Researcher: The target is an FeS cluster biogenesis domain-containing protein from Ligilactobacillus saerimneri: MAQITITPAALAILKQKELTDKTMLLITDDAGGKYSIDGGACSIGGKFSIIIVDELEPQYDIKLEGPEGINFYTSNYDMTFLGDGLKLDAKYGALRLSNSNKLLDTFLGIADAKDILAYLDDKSNTEVGNC

The starting antibody Fv, numbered sequentially along each chain, is: VH: EVQLVQSGAEVKKPGASVKVSCKASGYKFTLRAIYWVRQAPGQGLEWIGEIIKFTDRINFNEKFKSRATLTVDTSTSTAYLELSSLRSEDTAVYYCARGSGFDYWGQGTLVTVSS VL: DIQMTQSPSSLSASVGDRVTITCKASQNILHILAWFQQKPGKAPKGLIRSASHLESGVPSRFSGSGSGTDFTLTISSLQPEDFATYYCQQAFISLWTFGQGTKVEIK

Computed backbone of the complex, before any changes:
Amino acid sequence: MAQITITPAALAILKQKELTDKTMLLITDDAGGKYSIDGGACSIGGKFSIIIVDELEPQYDIKLEGPEGINFYTSNYDMTFLGDGLKLDAKYGALRLSNSNKLLDTFLGIADAKDILAYLDDKSNTEVGNC
Amino acid sequence: EVQLVQSGAEVKKPGASVKVSCKASGYKFTLRAIYWVRQAPGQGLEWIGEIIKFTDRINFNEKFKSRATLTVDTSTSTAYLELSSLRSEDTAVYYCARGSGFDYWGQGTLVTVSS
Amino acid sequence: DIQMTQSPSSLSASVGDRVTITCKASQNILHILAWFQQKPGKAPKGLIRSASHLESGVPSRFSGSGSGTDFTLTISSLQPEDFATYYCQQAFISLWTFGQGTKVEIK
């Protein structure tokens, strides 16, 4: 059973940003899925984001058990980088993520899935990539 | 093609500020990270910070957090690094780079801090 | 922070030599390590990502190996254009750090 500890400081930020009672993904930015940030799979596991979704895709079937009103989900792929003993904290107004072994990210990105998908439908730039 | 073009060399006095620009082209600018890295003369590479406009991510090496500001102008696809309270040890070439793997780099901007 | 330690700090070699550079991380970073080449007066250039994946346009004489804490960059037959400084960099956590560099010089 995957769990996430959320400190009072982090909870305050989540409430300030109106993320309570939202369905959220906690994923790596470069996972290569439909919500990929920073161009997909060119780098692995260096950055994480909270993605607000209206519906859960089948691959996001792991709930991170935390306080009531905080609904984080992730995938098996993302769990490879997240690991055990997840803790969400805050410092200098930024959400910080760690596991039982190490610090994972000092500034989580936050985006709405609809905005990501709308931006990705824009074909005005085509980049050459190997990912 | 992806390009990152930086502003020209700067000479500054201690205590001043410098603002280096990095104009990007050839990709979806707001979705990708812009990284800032510097290299003092004869030294290695030092990460300063990163910005992703789309997710409002601005992250710093703690060493620079109190003196550095990262911004983006989406209308011109330009990222900026501003470093204040300059000291002689801030003399370096400042680079912008794109992507988690640093797959594209700007040409570098020499900032010289001298009396 | 994750410290990245390269060895040697410099080496001298001849064209055609096999060159090996090592990089040690202070903690397990899986395979999430990149190698860069930098020539004087130029920006760094990515060579290898994910420990062993060559970037586009990188000659096959370059190879990378390792996982966990110990990583190796190998140049199988050194060419004149390979005299440069090489850096490793961990991308495992967001506070990305570079090794101190390895200067490869002509003998």

Modeller: Every structure and outcome here is a computed prediction, not a measurement.

Researcher: What does heavy-chain K28T + light-chain I93T do?

Modeller: Heavy-chain Lys28 rests against target Tyr119 and Asn125 and hydrogen-bonds to the Leu120 backbone; light-chain Ile93 grazes target Gly46, Leu103 and Leu104. The design ranks far lower than the start, which remains the reference. No reliable binding arrangement emerges, so the contacts cannot say which edit is responsible.

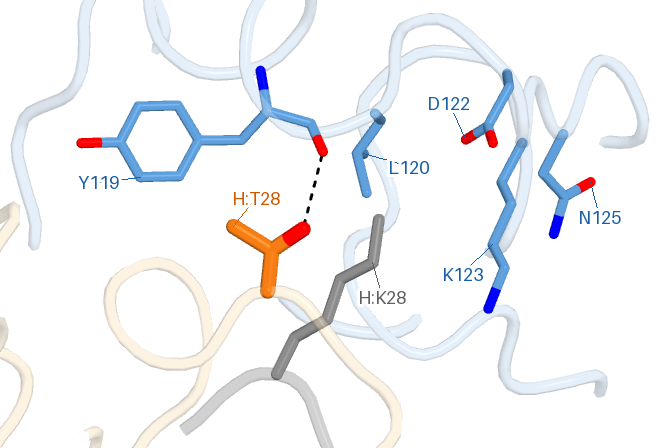
Heavy-chain K28T, old side chain gray and new orange, with target Tyr119, Leu120 and Asn125 in blue. Only one of the repeated predictions is pictured each time, with dashes for its possible hydrogen bonds; some don't hold up in repeat predictions, and the text doesn't count them.

Researcher: And heavy-chain D56W + light-chain R49F?

Modeller: Heavy-chain Asp56 brushes target Phe107, and light-chain Arg49 skims target Ala41, Cys42, Asn130 and Cys131. This ranks far below the reference, and its placement is uncertain. Trading charges for bulky rings may disturb the fit, but the two effects cannot be separated.

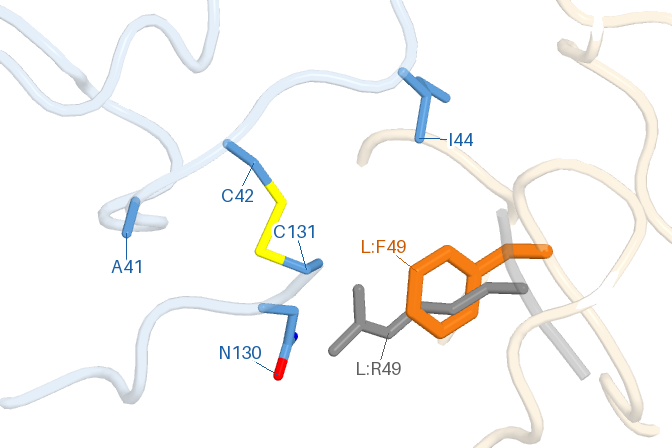
Light-chain R49F with target Ala41, Cys42 and Cys131.

Researcher: What about heavy-chain F54I + light-chain S50H?

Modeller: Heavy-chain Phe54, in CDR-H2, lies against the target's helical Asp115, Ile116 and Tyr119; light-chain Ser50, in CDR-L2, hardly reaches target Ile44. The pair ranks far higher and becomes the reference. Heavy-chain Ile54 contacts target Ile37, Asp115 and Tyr119, while light-chain His50 meets target Ala41 and hydrogen-bonds to Asp30 and the Ser43 backbone. CDR-H3 also gains contacts with target Cys42 and Ile44, suggesting that the interface settles differently.

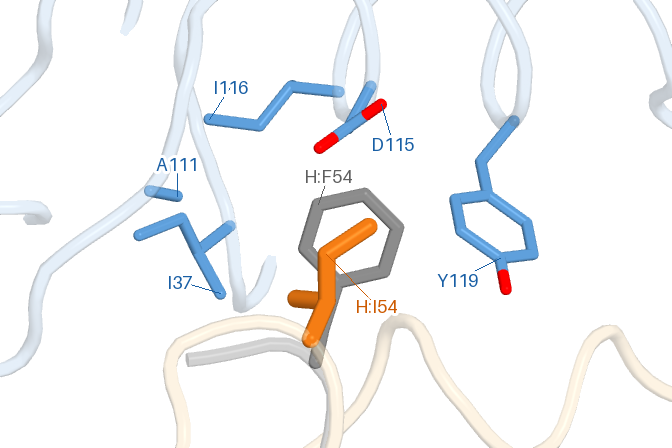
Heavy-chain F54I with target Ile37, Asp115 and Tyr119.

Researcher: How does heavy-chain T30G fare?

Modeller: This CDR-H1 threonine leans on target Tyr119. The ranking hardly moves, so the reference stays. Glycine only grazes that ring, suggesting the threonine contact matters little.

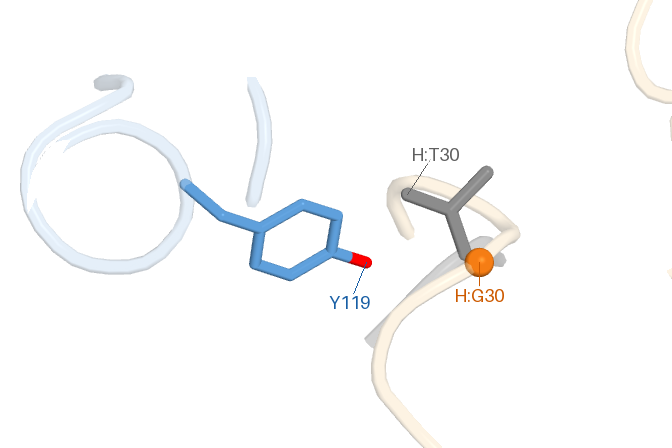
Heavy-chain T30G with target Tyr119.

Researcher: And next door, heavy-chain L31F?

Modeller: The leucine touches target Tyr119 and Leu120. The design ranks about level and is not kept. Phenylalanine additionally reaches target Ile37 and Ile116, so extra hydrophobic contact here brings no evident benefit.

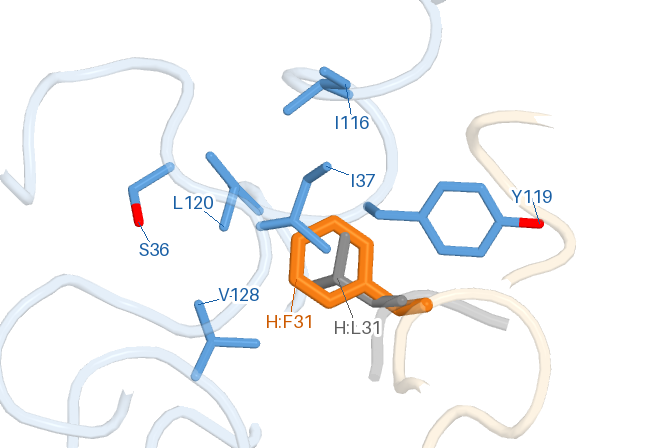
Heavy-chain L31F with target Ile37, Ile116, Tyr119 and Leu120.

Researcher: What comes of heavy-chain I52L?

Modeller: This CDR-H2 isoleucine sits against target Ile37 and Lys47. With the rank essentially unchanged, the reference stands. Leucine touches target Ile37 and Asp38; the two similarly sized hydrophobic side chains probably serve equally well.

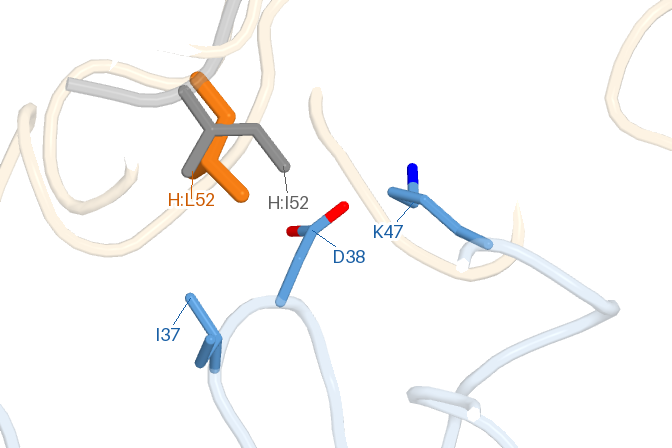
Heavy-chain I52L with target Ile37, Asp38 and Lys47.

Researcher: What about heavy-chain T55Y?

Modeller: The threonine, also in CDR-H2, contacts target Ile37 and Gly109 and shares a backbone hydrogen bond with Ile110. Tyrosine ranks higher, giving a new reference. It keeps that bond, lies against target Ile37, Ala111 and Ile116, and hydrogen-bonds to the target backbone at Tyr35 and Ile37. A ring tipped with a hydroxyl seems to suit this hydrophobic patch edged by polar backbone groups.

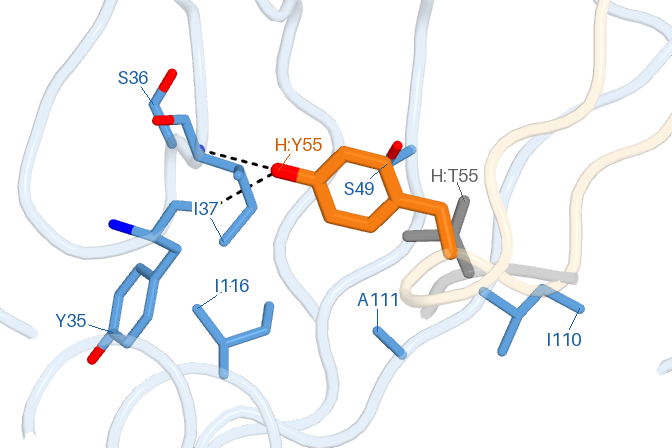
Heavy-chain T55Y with target Tyr35, Ile37, Ile110 and Ile116.

Researcher: What happens with light-chain Q27D + I93T?

Modeller: Light-chain Gln27, in CDR-L1, touches target Lys102; light-chain Ile93, in CDR-L3, touches target Lys102 and Leu104. The design ranks higher and takes over as the reference. The aspartate forms a salt bridge with target Lys102, and the threonine retains the Leu104 contact. Charge pairing is a plausible reason, though neither edit is isolated. Since light-chain I93T is acceptable here, the first design's fall may reflect heavy-chain K28T or the different background.

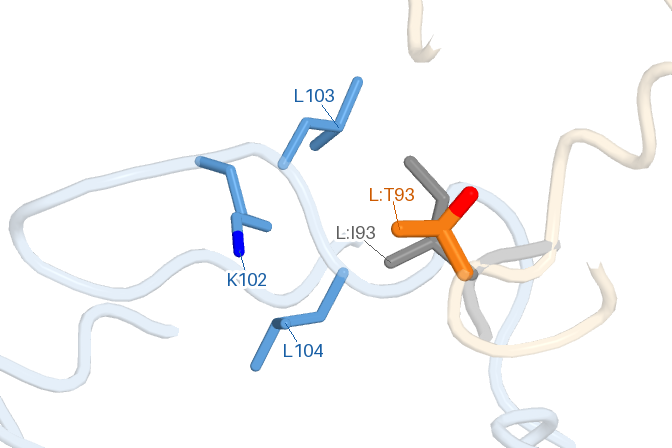
Light-chain I93T with target Lys102, Leu103 and Leu104.

Researcher: And light-chain R49H + W96F?

Modeller: Light-chain Arg49, in the framework, contacts target Ala41 and hydrogen-bonds to its backbone; light-chain Trp96, in CDR-L3, rests on target Lys47. The pair ranks lower and is dropped. Histidine touches target Ile44 instead, and phenylalanine finds no consistent partner. Either smaller side chain may fall short of a useful contact.

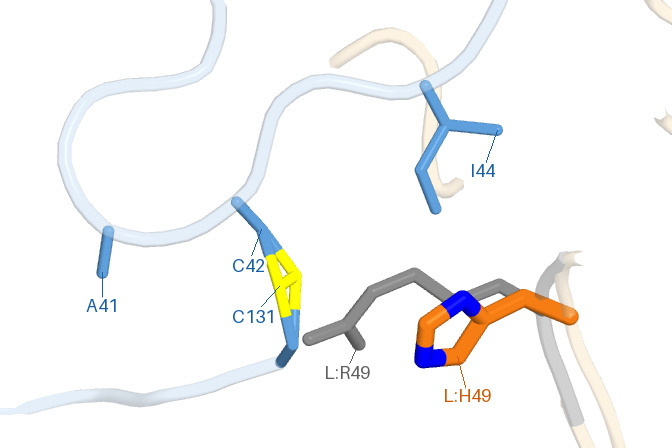
Light-chain R49H with target Ala41, Cys42 and Ile44.

Researcher: How does heavy-chain G99R + light-chain S94R compare?

Modeller: Heavy-chain Gly99, in CDR-H3, brushes target Asp38 and Cys131. Light-chain Ser94, in CDR-L3, hydrogen-bonds with target Lys47, Leu104, Asp105 and Thr106. This ranks far lower, leaving the reference in place. Heavy-chain Arg99 meets target Ile44. Light-chain Arg94 keeps the backbone bond to target Leu104 and adds a bond to Gly46, but loses the others and brings positive charge near target Lys47. Repulsion and the disrupted network probably hurt, although replacing the glycine could too.

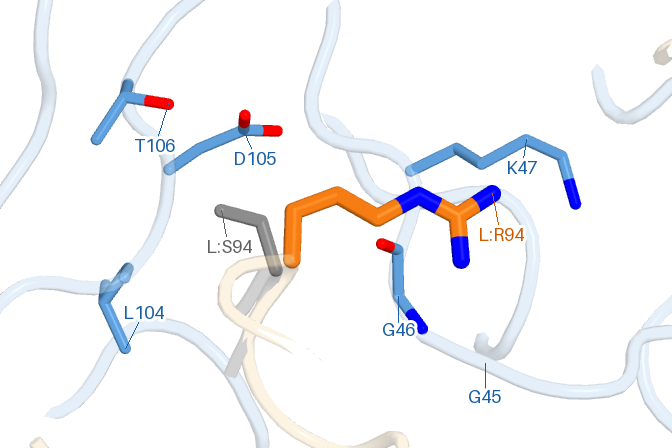
Light-chain S94R with target Lys47, Leu104, Asp105 and Thr106.

Researcher: What does the reversal, heavy-chain Y55T, do?

Modeller: In the reference, this tyrosine contacts target Ile37, Ser49, Ile51 and Ile116, and hydrogen-bonds to target Asp29 and the Tyr35, Ile37 and Ile110 backbones. Threonine ranks lower, so tyrosine stays. The smaller residue touches target Ile37, Gly109 and Ala111 and keeps only the Ile110 bond, supporting the idea that tyrosine's reach and hydroxyl matter.

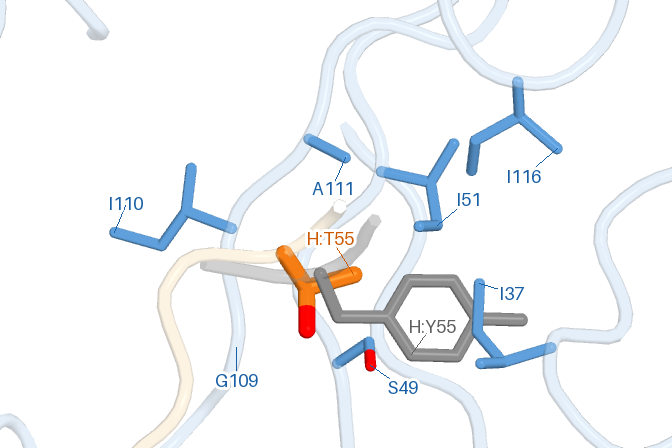
Heavy-chain Y55T with target Ile37, Ser49, Ile51 and Ile110.

Researcher: And reverting with light-chain H50S?

Modeller: The histidine hydrogen-bonds to target Asp30. The two designs rank about equally, and the reference keeps histidine. Serine merely skims target Ala41, so that bond looks dispensable. This hints that heavy-chain F54I drove their earlier joint gain, though the background has since changed.

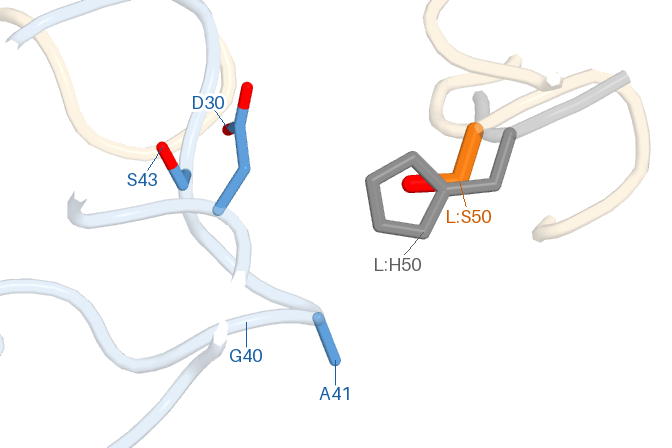
Light-chain H50S with target Asp30, Ala41 and Ser43.

Researcher: What about heavy-chain Y104W + light-chain L30I?

Modeller: Heavy-chain Tyr104, in CDR-H3, touches target Gly129; light-chain Leu30, in CDR-L1, touches target Thr80. The rank holds steady, and neither edit is retained. Tryptophan has no lasting target contact, while isoleucine reaches target Thr80 and Phe81. The effects may be small or may cancel.

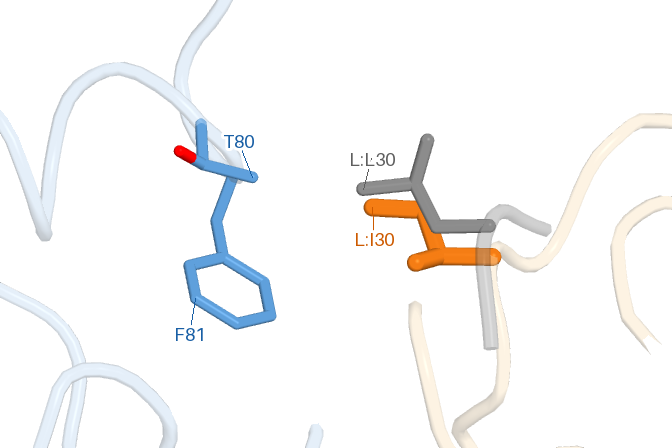
Light-chain L30I with target Thr80 and Phe81.

Researcher: How does light-chain F92N fare?

Modeller: This CDR-L3 phenylalanine lies against target Phe81 and Lys102. The design ranks alongside the reference without replacing it. Asparagine hydrogen-bonds to target Lys102, and light-chain His31 picks up target Phe81, perhaps compensating for the missing ring.

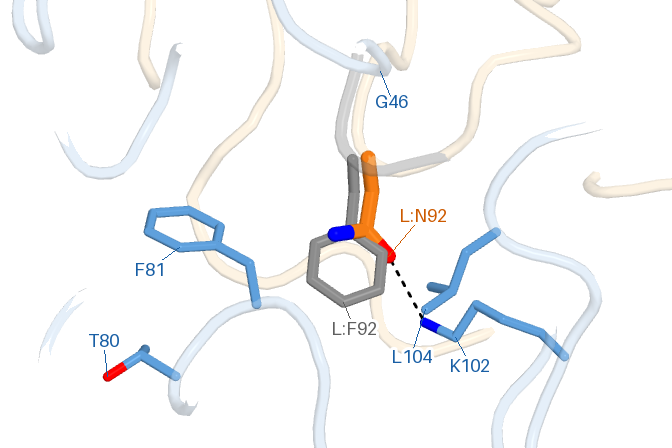
Light-chain F92N with target Phe81 and Lys102.

Researcher: And heavy-chain R32Y + D56N?

Modeller: Heavy-chain Arg32, in CDR-H1, forms a salt bridge with target Asp38 and hydrogen-bonds to Tyr119 and the Ile37 backbone. Heavy-chain Asp56, in CDR-H2, grazes target Phe107 and Ile110. The pair ranks higher and becomes the reference. The tyrosine lies along target Lys123 and hydrogen-bonds to Glu127, while the asparagine bonds to the target's Ile110 backbone. These contacts may outweigh the lost salt bridge, but neither edit can take the credit alone.

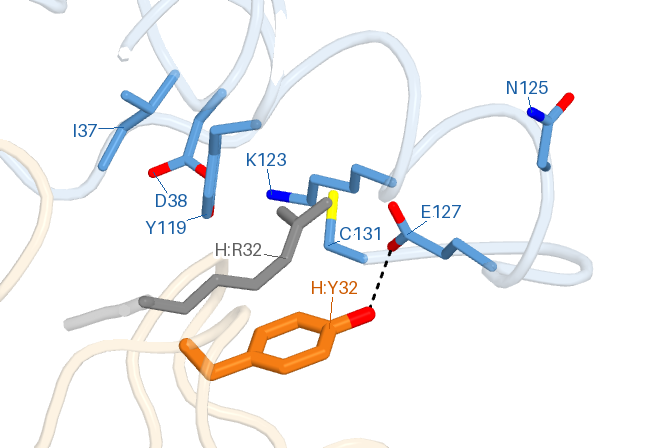
Heavy-chain R32Y with target Asp38, Lys123 and Glu127.

Researcher: Which design is best overall?

Modeller: That one, carrying heavy-chain R32Y + F54I + T55Y + D56N and light-chain Q27D + S50H + I93T. It ranks far higher than the start, with a confidently predicted interface. Its sequence is: VH: EVQLVQSGAEVKKPGASVKVSCKASGYKFTLYAIYWVRQAPGQGLEWIGEIIKIYNRINFNEKFKSRATLTVDTSTSTAYLELSSLRSEDTAVYYCARGSGFDYWGQGTLVTVSS VL: DIQMTQSPSSLSASVGDRVTITCKASDNILHILAWFQQKPGKAPKGLIRHASHLESGVPSRFSGSGSGTDFTLTISSLQPEDFATYYCQQAFTSLWTFGQGTKVEIK

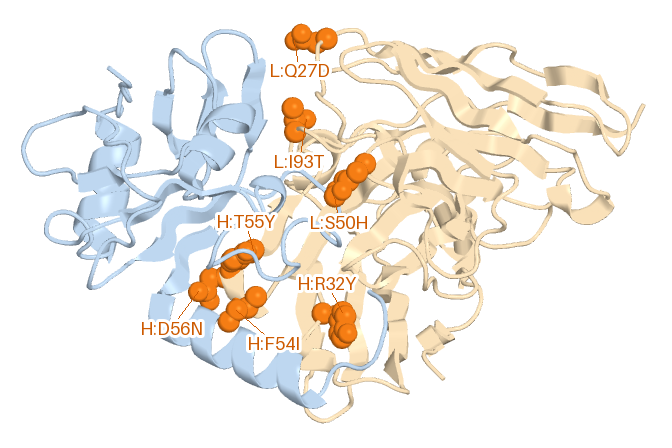
The final complex, target pale blue and binder pale orange, with side chains that differ from the start as orange spheres.

Researcher: What does this target want from a binder?

Modeller: The predictions most clearly favor tyrosine at heavy-chain 55, lying against target Ile37, Ile51 and Ile116 while hydrogen-bonding to nearby backbone. With evidence only from paired edits, they also favor aliphatic isoleucine at heavy-chain 54, a neutral amide at heavy-chain 56, tyrosine at heavy-chain 32 beside target Lys123, and an acid at light-chain 27 facing target Lys102.

They favor keeping small, polar light-chain Ser94 against target Leu104 to Thr106, along with light-chain Arg49 and Trp96 and heavy-chain Lys28. Arginine at light-chain 94 or heavy-chain 99, and rings at light-chain 49 or heavy-chain 56, look best avoided, though each appears only in a pair. Heavy-chain 30, 31 and 52 and light-chain 50 and 92 tolerate the substitutions tried, and added contact there need not improve predicted binding.